A minibinder against a YbaB/EbfC family protein from Gordonia

A phenylalanine that offers a partner both its ring and its backbone is the most distinctive residue of this site on the YbaB/EbfC family DNA-binding protein from Gordonia. The partner here is a helical minibinder of 90 residues. All structures are computed, and the effect of each replacement is inferred from a predicted interface, not measured.

Target sequence: MTTADDGLGFDFHELMASAQEQLTAIREVQRRRAQLMAHATVADRTVTVHVNAQGVVIKTEIDPDFLDDHDLEDLSGFVTQAAQQAAAKVAREGEALMESVRRAGAALPSLSEVIDGAPDLRDFAITPEQISTAPPGSAERSTARHPGAGRWT

Starting binder sequence: SLTREQLRAFIAVVIEIIIGAIINGAVTPDMLREFVDFIADRIGDEEKRTLIRIINDAFERVYREAVLTPRQRRRLDRLQEEAVRIVRSR

Here is the predicted structure of the unmutated complex.
Amino acid sequence: MTTADDGLGFDFHELMASAQEQLTAIREVQRRRAQLMAHATVADRTVTVHVNAQGVVIKTEIDPDFLDDHDLEDLSGFVTQAAQQAAAKVAREGEALMESVRRAGAALPSLSEVIDGAPDLRDFAITPEQISTAPPGSAERSTARHPGAGRWT
Amino acid sequence: SLTREQLRAFIAVVIEIIIGAIINGAVTPDMLREFVDFIADRIGDEEKRTLIRIINDAFERVYREAVLTPRQRRRLDRLQEEAVRIVRSR
């Protein structure tokens, strides 16, 4: 090998800067996910429910025009429907944010290039195929090379 | 070659990245166990106490920042306990 340590393309300062940027990005996505809100509107746009990132109702708005086309006894069902739709929406938006974290994790340089013999993230990656097609309890479906792949949900 | 301080800083960053990747389903929890086992096998008793502190600090930061269900929190608690146990066993 004709190169010095700083000639290997993995200057520690550049490596640490890259890792810190990845960590900062992960933290920012987690913060943005925690601050997400969503709303849903039903009953001809007369019932609106707002939820926070955990799907907890934080605001309900009912237009008095609701009673033009609906009975009061129907209101509870519409509020439930709007709350469920808003919660599903915020969950989908949160999942979209977390997809960028998955890509960032896959981009981490090989740790074995930095520390001789270290395990690499790539060896433990969960492929989208494992996530999208596995029914509950199907860890025995060993499409990954890592037996005991976690069912992390 | 890396200084002790540089390596410690890098390990702390890597551990938090791994926890974040586990939460998002990008990697299995085995990645944390294997990484911690690898590091713990190569350090002395004083450094092991530091590594335990690094692990606990990383999980605490994740608990502050991430939206976790009670089930996810319990699974992370167990993973944290396992990681610390691995360090102590080496």

Replacements are always in the binder. Each mutant is built on and compared with the template, meaning the best design so far.

In F38A + R75E, the original Phe38 of the second helix lies against the target's Ile115 and Gly117 to Pro119. Arg75, in the fourth helix, meets target Trp152 and hydrogen-bonds to the backbone of target Arg151. The mutant is predicted to bind better and becomes the template. Ala38 only grazes the target loop and Glu75 has no lasting contact, while binder Phe10 trades target Phe12 for Ala19 and Ile115. Removing bulk may let the first helix settle differently, although neither replacement is tested alone.

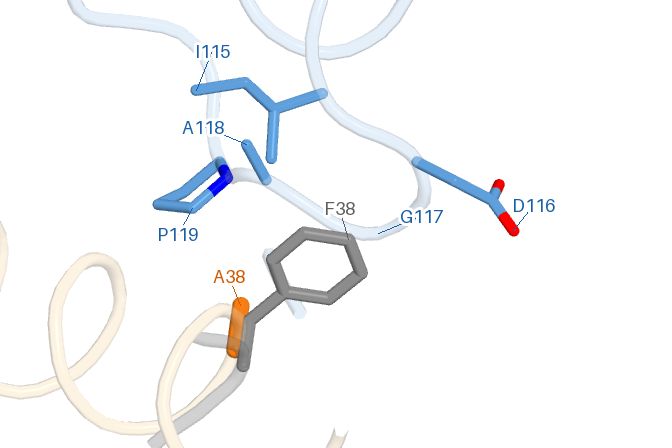
F38A beside target residues Ile115 to Pro119, with the old side chain gray, the new one orange and the target's residues blue. Here and below, any dashes link polar atoms that lie close in one sampled model; the description keeps to bonds found in a majority of the models.

Q6W + T28V + L68S replaces a first-helix glutamine touching target Phe12 and two loop residues whose backbones bond to target Phe124 and Gln54, respectively. Its predicted influence on binding is neutral, and the template stands. Trp6 spreads onto target Leu15, Met16 and Val114, Val28 keeps the backbone bond, and Ser68 nearly leaves Gln54. Gains and losses may cancel.

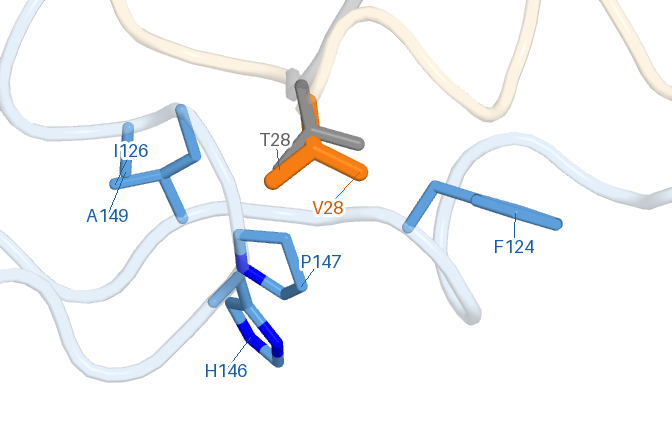
T28V with target Phe124, Ile126 and His146.

A9I + A38L enlarges two alanines, one in the first helix brushing target Phe12 and Met16, the other skimming target Gly117 to Pro119. Weaker binding is computed, and the pair is dropped. Ile9 reaches Met16 and Leu38 presses on the loop, but binder Phe10 loses target Ala19 and Ile115 and returns to Phe12. This reversal suggests that bulk at position 38 hinders the first helix, though Ile9 may contribute.

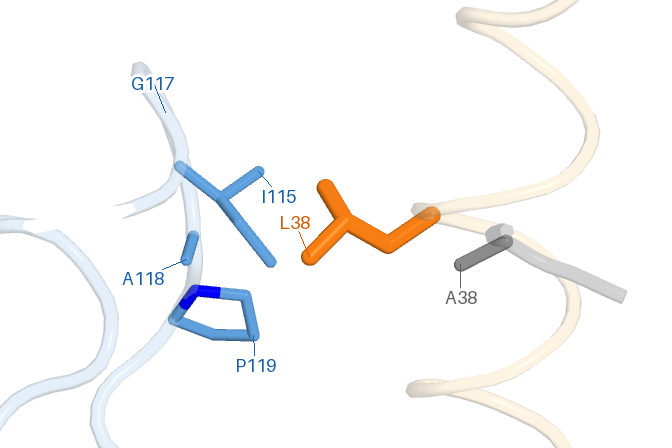
A38L with target Ile115 and Gly117 to Pro119.

F10D + F35T replaces rings in the first and second helices. Both touch target Leu111 and Ile115, and Phe10 also reaches target Leu15, Ala19 and Val114. Introduced into the template, the pair greatly loosens predicted binding and is discarded. No reliable pose emerges, plausibly because a charge and a small polar group cannot cover this hydrophobic surface.

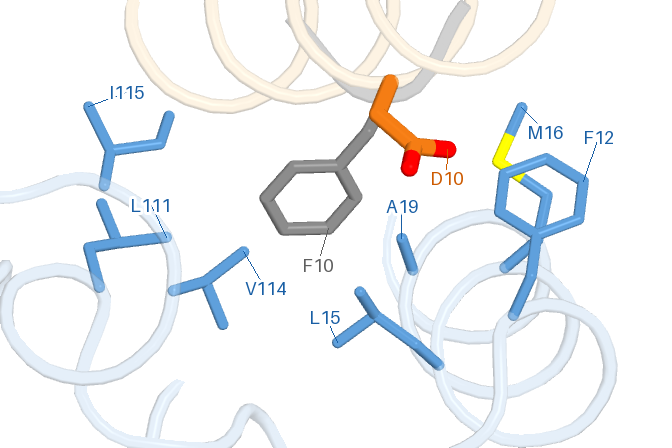
F10D laid onto the template's pose, near target Leu15, Ala19, Leu111 and Ile115.

G25E alters a loop glycine in faint contact with target Met98, Arg102 and Ile126. It is beneficial for predicted binding and is carried forward. Glu25 merely brushes target Ile126 and Ile131, so the contacts do not explain the gain.

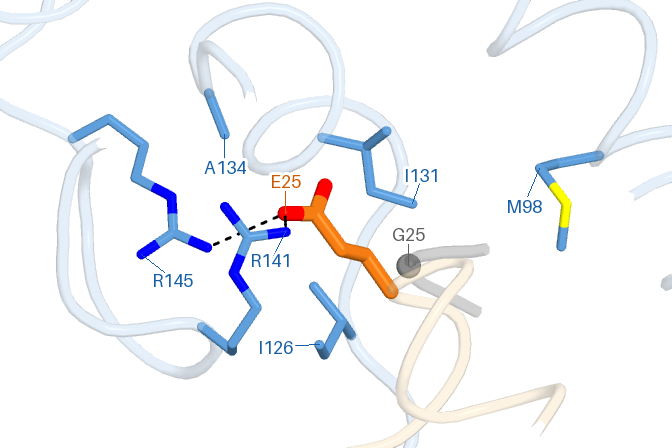
G25E with target Met98, Ile126, Ile131, Arg141 and Arg145.

In E16W + I17N + T28K, the original Glu16 of the first helix forms a salt bridge with target Arg27, Ile17 lies against target Ala19, Gln22, Leu23 and Ile26, and Thr28 pairs backbones with target Phe124. The mutant is predicted to bind far worse and is not kept. Its placement is uncertain. Losing both an ion pair and nonpolar packing is a likely cause, but the effects cannot be separated.

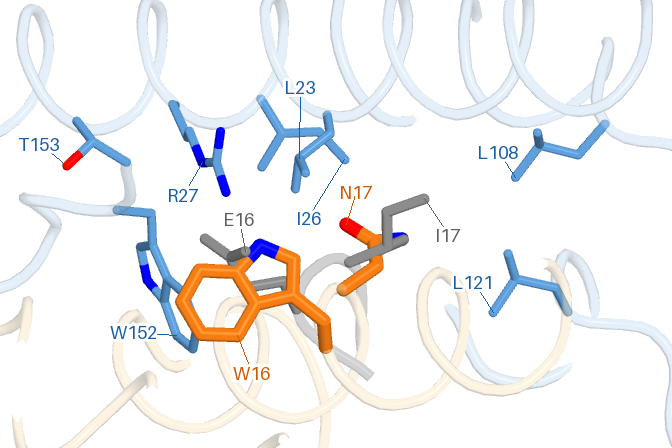
I17N and E16W with target Leu23, Ile26, Arg27 and Leu108.

G20Y puts a ring on the first helix, where glycine scarcely reaches target Ile26 and Gln30. The modelled effect is neutral, so the template stays. Tyr20 rests on both residues and on target Leu23, which suggests that there is room for a ring but that filling it is not sufficient.

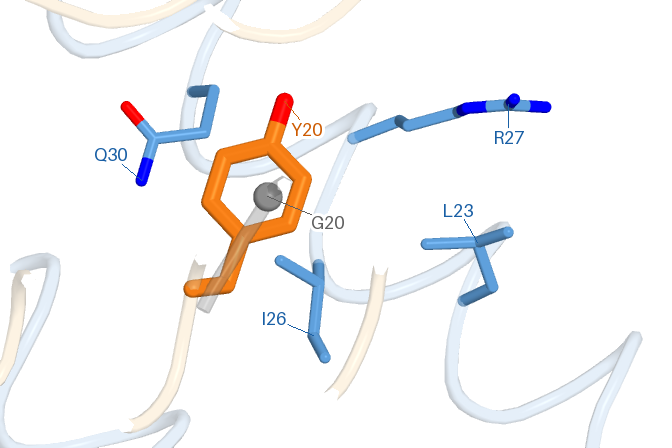
G20Y with target Leu23, Ile26, Arg27 and Gln30.

E16M + E75H replaces the glutamate that meets target Leu23 and Arg27, and another with no stable target partner. The pair strongly disfavors predicted binding and is set aside. No dependable complex is found. Since methionine can pack but cannot pair with arginine, the lost salt bridge is the likelier cause.

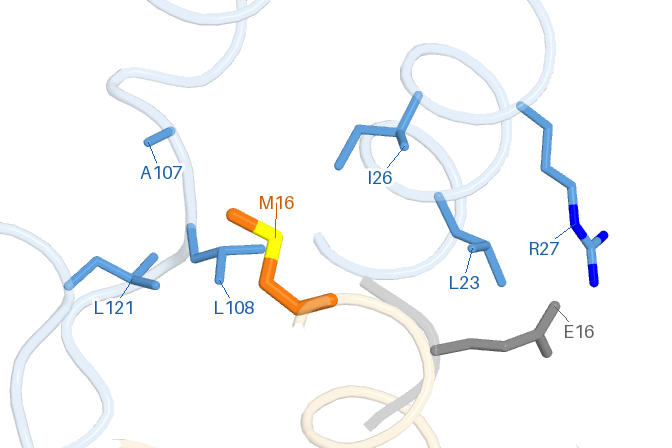
E16M laid onto the template's pose, near target Leu23, Ile26 and Arg27.

Q6F + T69F changes Gln6, beside target Phe12, and the loop residue Thr69, beside target Gln54. Computed binding is weaker, and the template is unchanged. Both rings find contacts, but the binder shifts, and its Ala26 and Thr28 lose their backbone bonds to target Ile126 and Phe124. Added packing apparently fails to repay that loss.

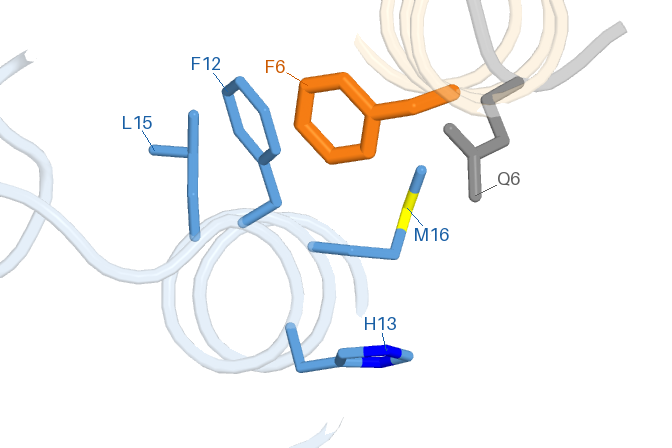
Q6F with target Phe12, Leu15 and Met16.

F10R + I17M alters the first helix, where Phe10 sits among target Leu15, Met16, Leu111, Val114 and Ile115, and Ile17 lies by target Leu23 and its neighbors. Predicted binding loosens sharply, and neither replacement is kept. The mutant has no well-defined pose. As with aspartate, burying a charge at position 10 is probably costly, though Met17 may share the blame.

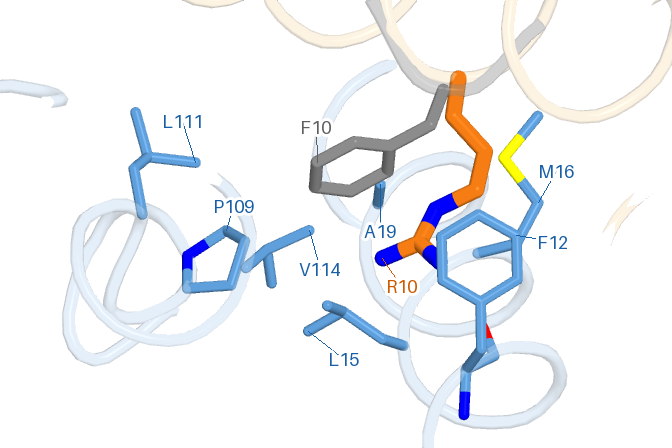
F10R laid onto the template's pose, near target Leu15, Met16, Leu111 and Val114.

Q6V + E25D shortens the glutamine on target Phe12 and the glutamate grazing target Ile126 and Ile131. The combination is very harmful to predicted binding and is dropped. The binder cannot be placed reliably, a result these modest contacts do not explain.

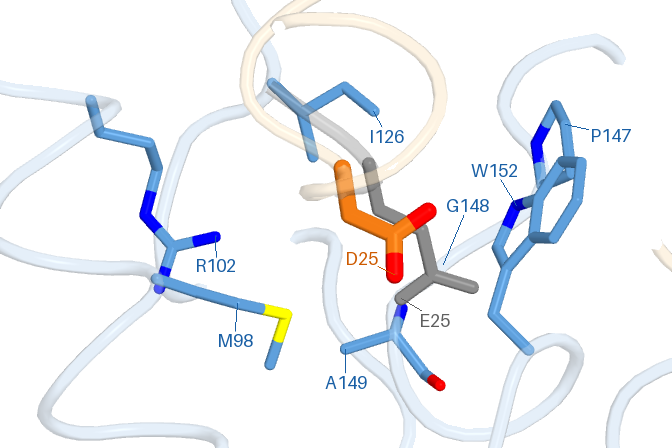
E25D with target Met98, Arg102 and Ile126.

In D30H + E65W, the original Asp30 of the second helix touches target Phe124, and Glu65 of the third forms a salt bridge with target Arg27. The mutant is predicted to bind better and becomes the template. His30 stays on Phe124, Trp65 lies across target Arg27 and Gln30, and binder Asn24 and Val67 gain hydrogen bonds to the same target helix. With binder Glu16 still supplying a countercharge, a ring may serve Arg27 better than another acid, though His30 could also matter.

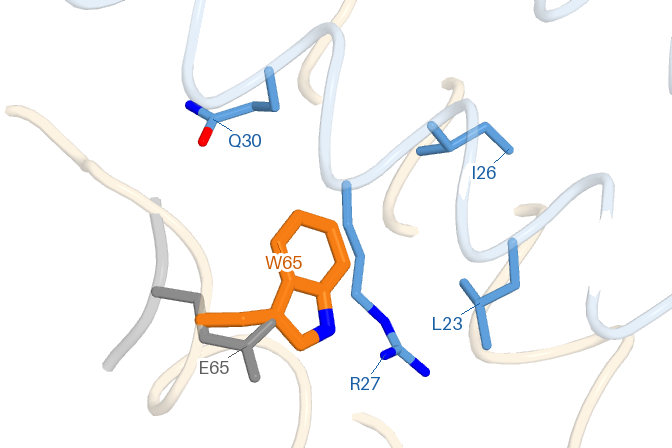
E65W with target Leu23, Ile26, Arg27 and Gln30.

A9L + E16I replaces the alanine near target Phe12 and Met16 and the glutamate paired with target Arg27. It strongly disfavors modelled binding and is discarded. No trustworthy pose results, as with every mutant lacking Glu16. This again implicates the salt bridge, although Glu16 is never replaced alone.

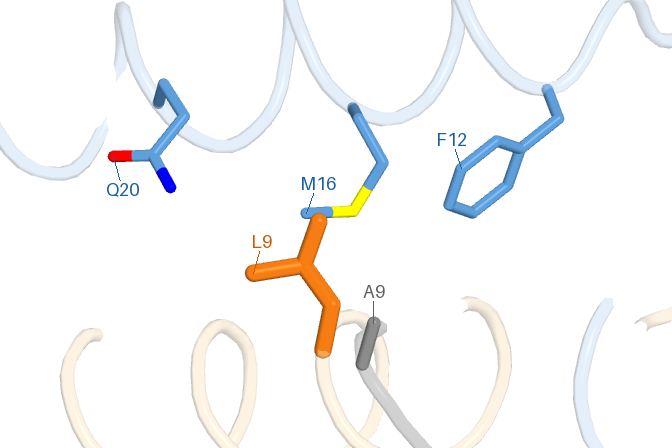
A9L laid onto the template's pose, near target Phe12, Met16 and Gln20.

T69S + R78E changes Thr69, on target Gln54, and Arg78 of the fourth helix, which just reaches target Thr153. Weaker binding is computed, and the template stands. The binder adopts a different pose in which neither new residue holds a contact, so these peripheral positions may help to orient it.

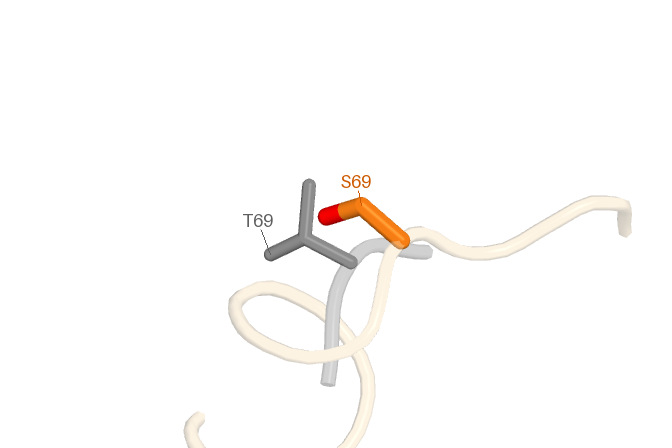
T69S, with the old binder laid onto the new pose and no target residue near enough to draw.

G20Y + A21L + N24L remodels the end of the first helix. Gly20 and Ala21 skim target Ile26, while Asn24 bonds to that residue's backbone and touches target Gln30 and Met98. The replacements tighten predicted binding and are carried forward. Tyr20 covers target Leu23, Ile26, Arg27 and Gln30, Leu21 bridges target Ile26 and Leu121, and Leu24 gives up the bond to Ile26 but reaches target Val101. Tyrosine alone is neutral on an earlier template, so the gain may come from the leucines or from the combined nonpolar surface.

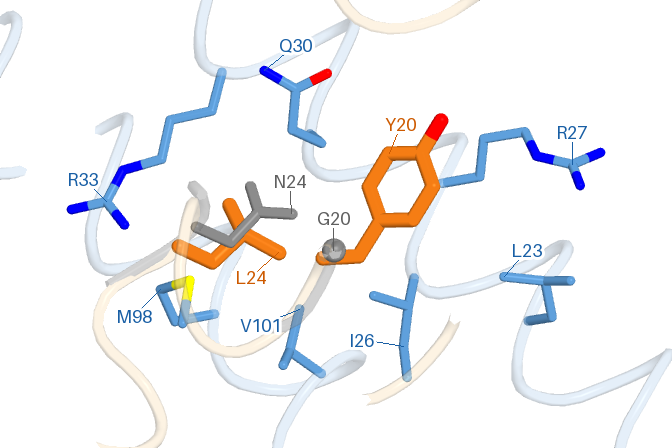
N24L and G20Y with target Leu23, Ile26, Gln30, Met98 and Val101.

E25D + H30D + V67I changes Glu25 near target Ile126, His30 on target Phe124, and the loop residue Val67 on target Ala34 and Gln35. It is inconsequential for predicted binding and is not adopted. Those contacts persist, and Ile67 adds target Arg31. The result hints that Trp65 matters more than His30, and that Asp25 alone may not account for the large loss with Q6V + E25D.

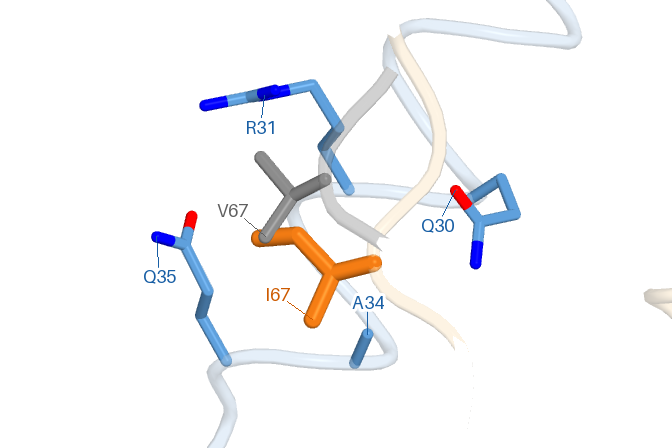
V67I with target Gln30, Arg31, Ala34 and Gln35.

The best design of the series carries G20Y + A21L + N24L + G25E + D30H + F38A + E65W + R75E. It is predicted to bind far better than the start, through a confidently modelled interface.

Final binder sequence: SLTREQLRAFIAVVIEIIIYLIILEAVTPHMLREFVDAIADRIGDEEKRTLIRIINDAFERVYRWAVLTPRQRRELDRLQEEAVRIVRSR

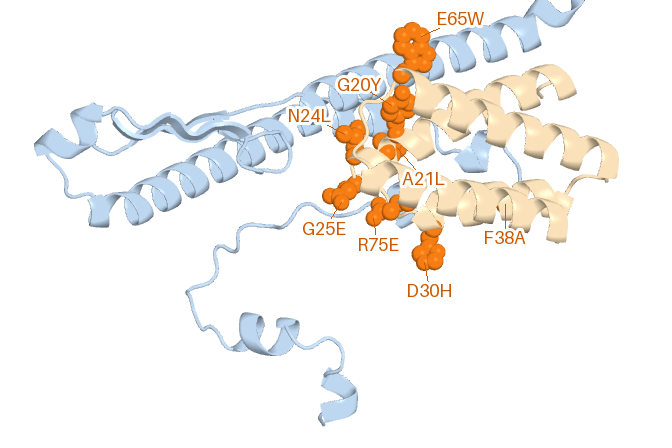
The final complex, with the target pale blue, the binder pale orange and the side chains that differ from the start as orange spheres.

The predictions favor a binder whose first helix presents a long hydrophobic face. Phe10 sits between target Leu15 and Leu111, Val13 and Ile17 meet target Leu23, and Tyr20, Leu21 and Leu24 together extend toward target Val101 and Leu121. Beside this face, an acid at position 16 pairs with target Arg27. The binder's Ala26 and Thr28 pair backbones with target Ile126 and Phe124, while its nonpolar Met31 and Phe35 cover the loop around target Pro119. Glutamate is preferred to glycine at binder position 25, and combined replacements support a small residue at 38 and an aromatic one at 65. The changes to avoid, by these predictions, are charge at 10, loss of the acid at 16, added bulk at 9 and 38 together, and peripheral replacements that displace the binder.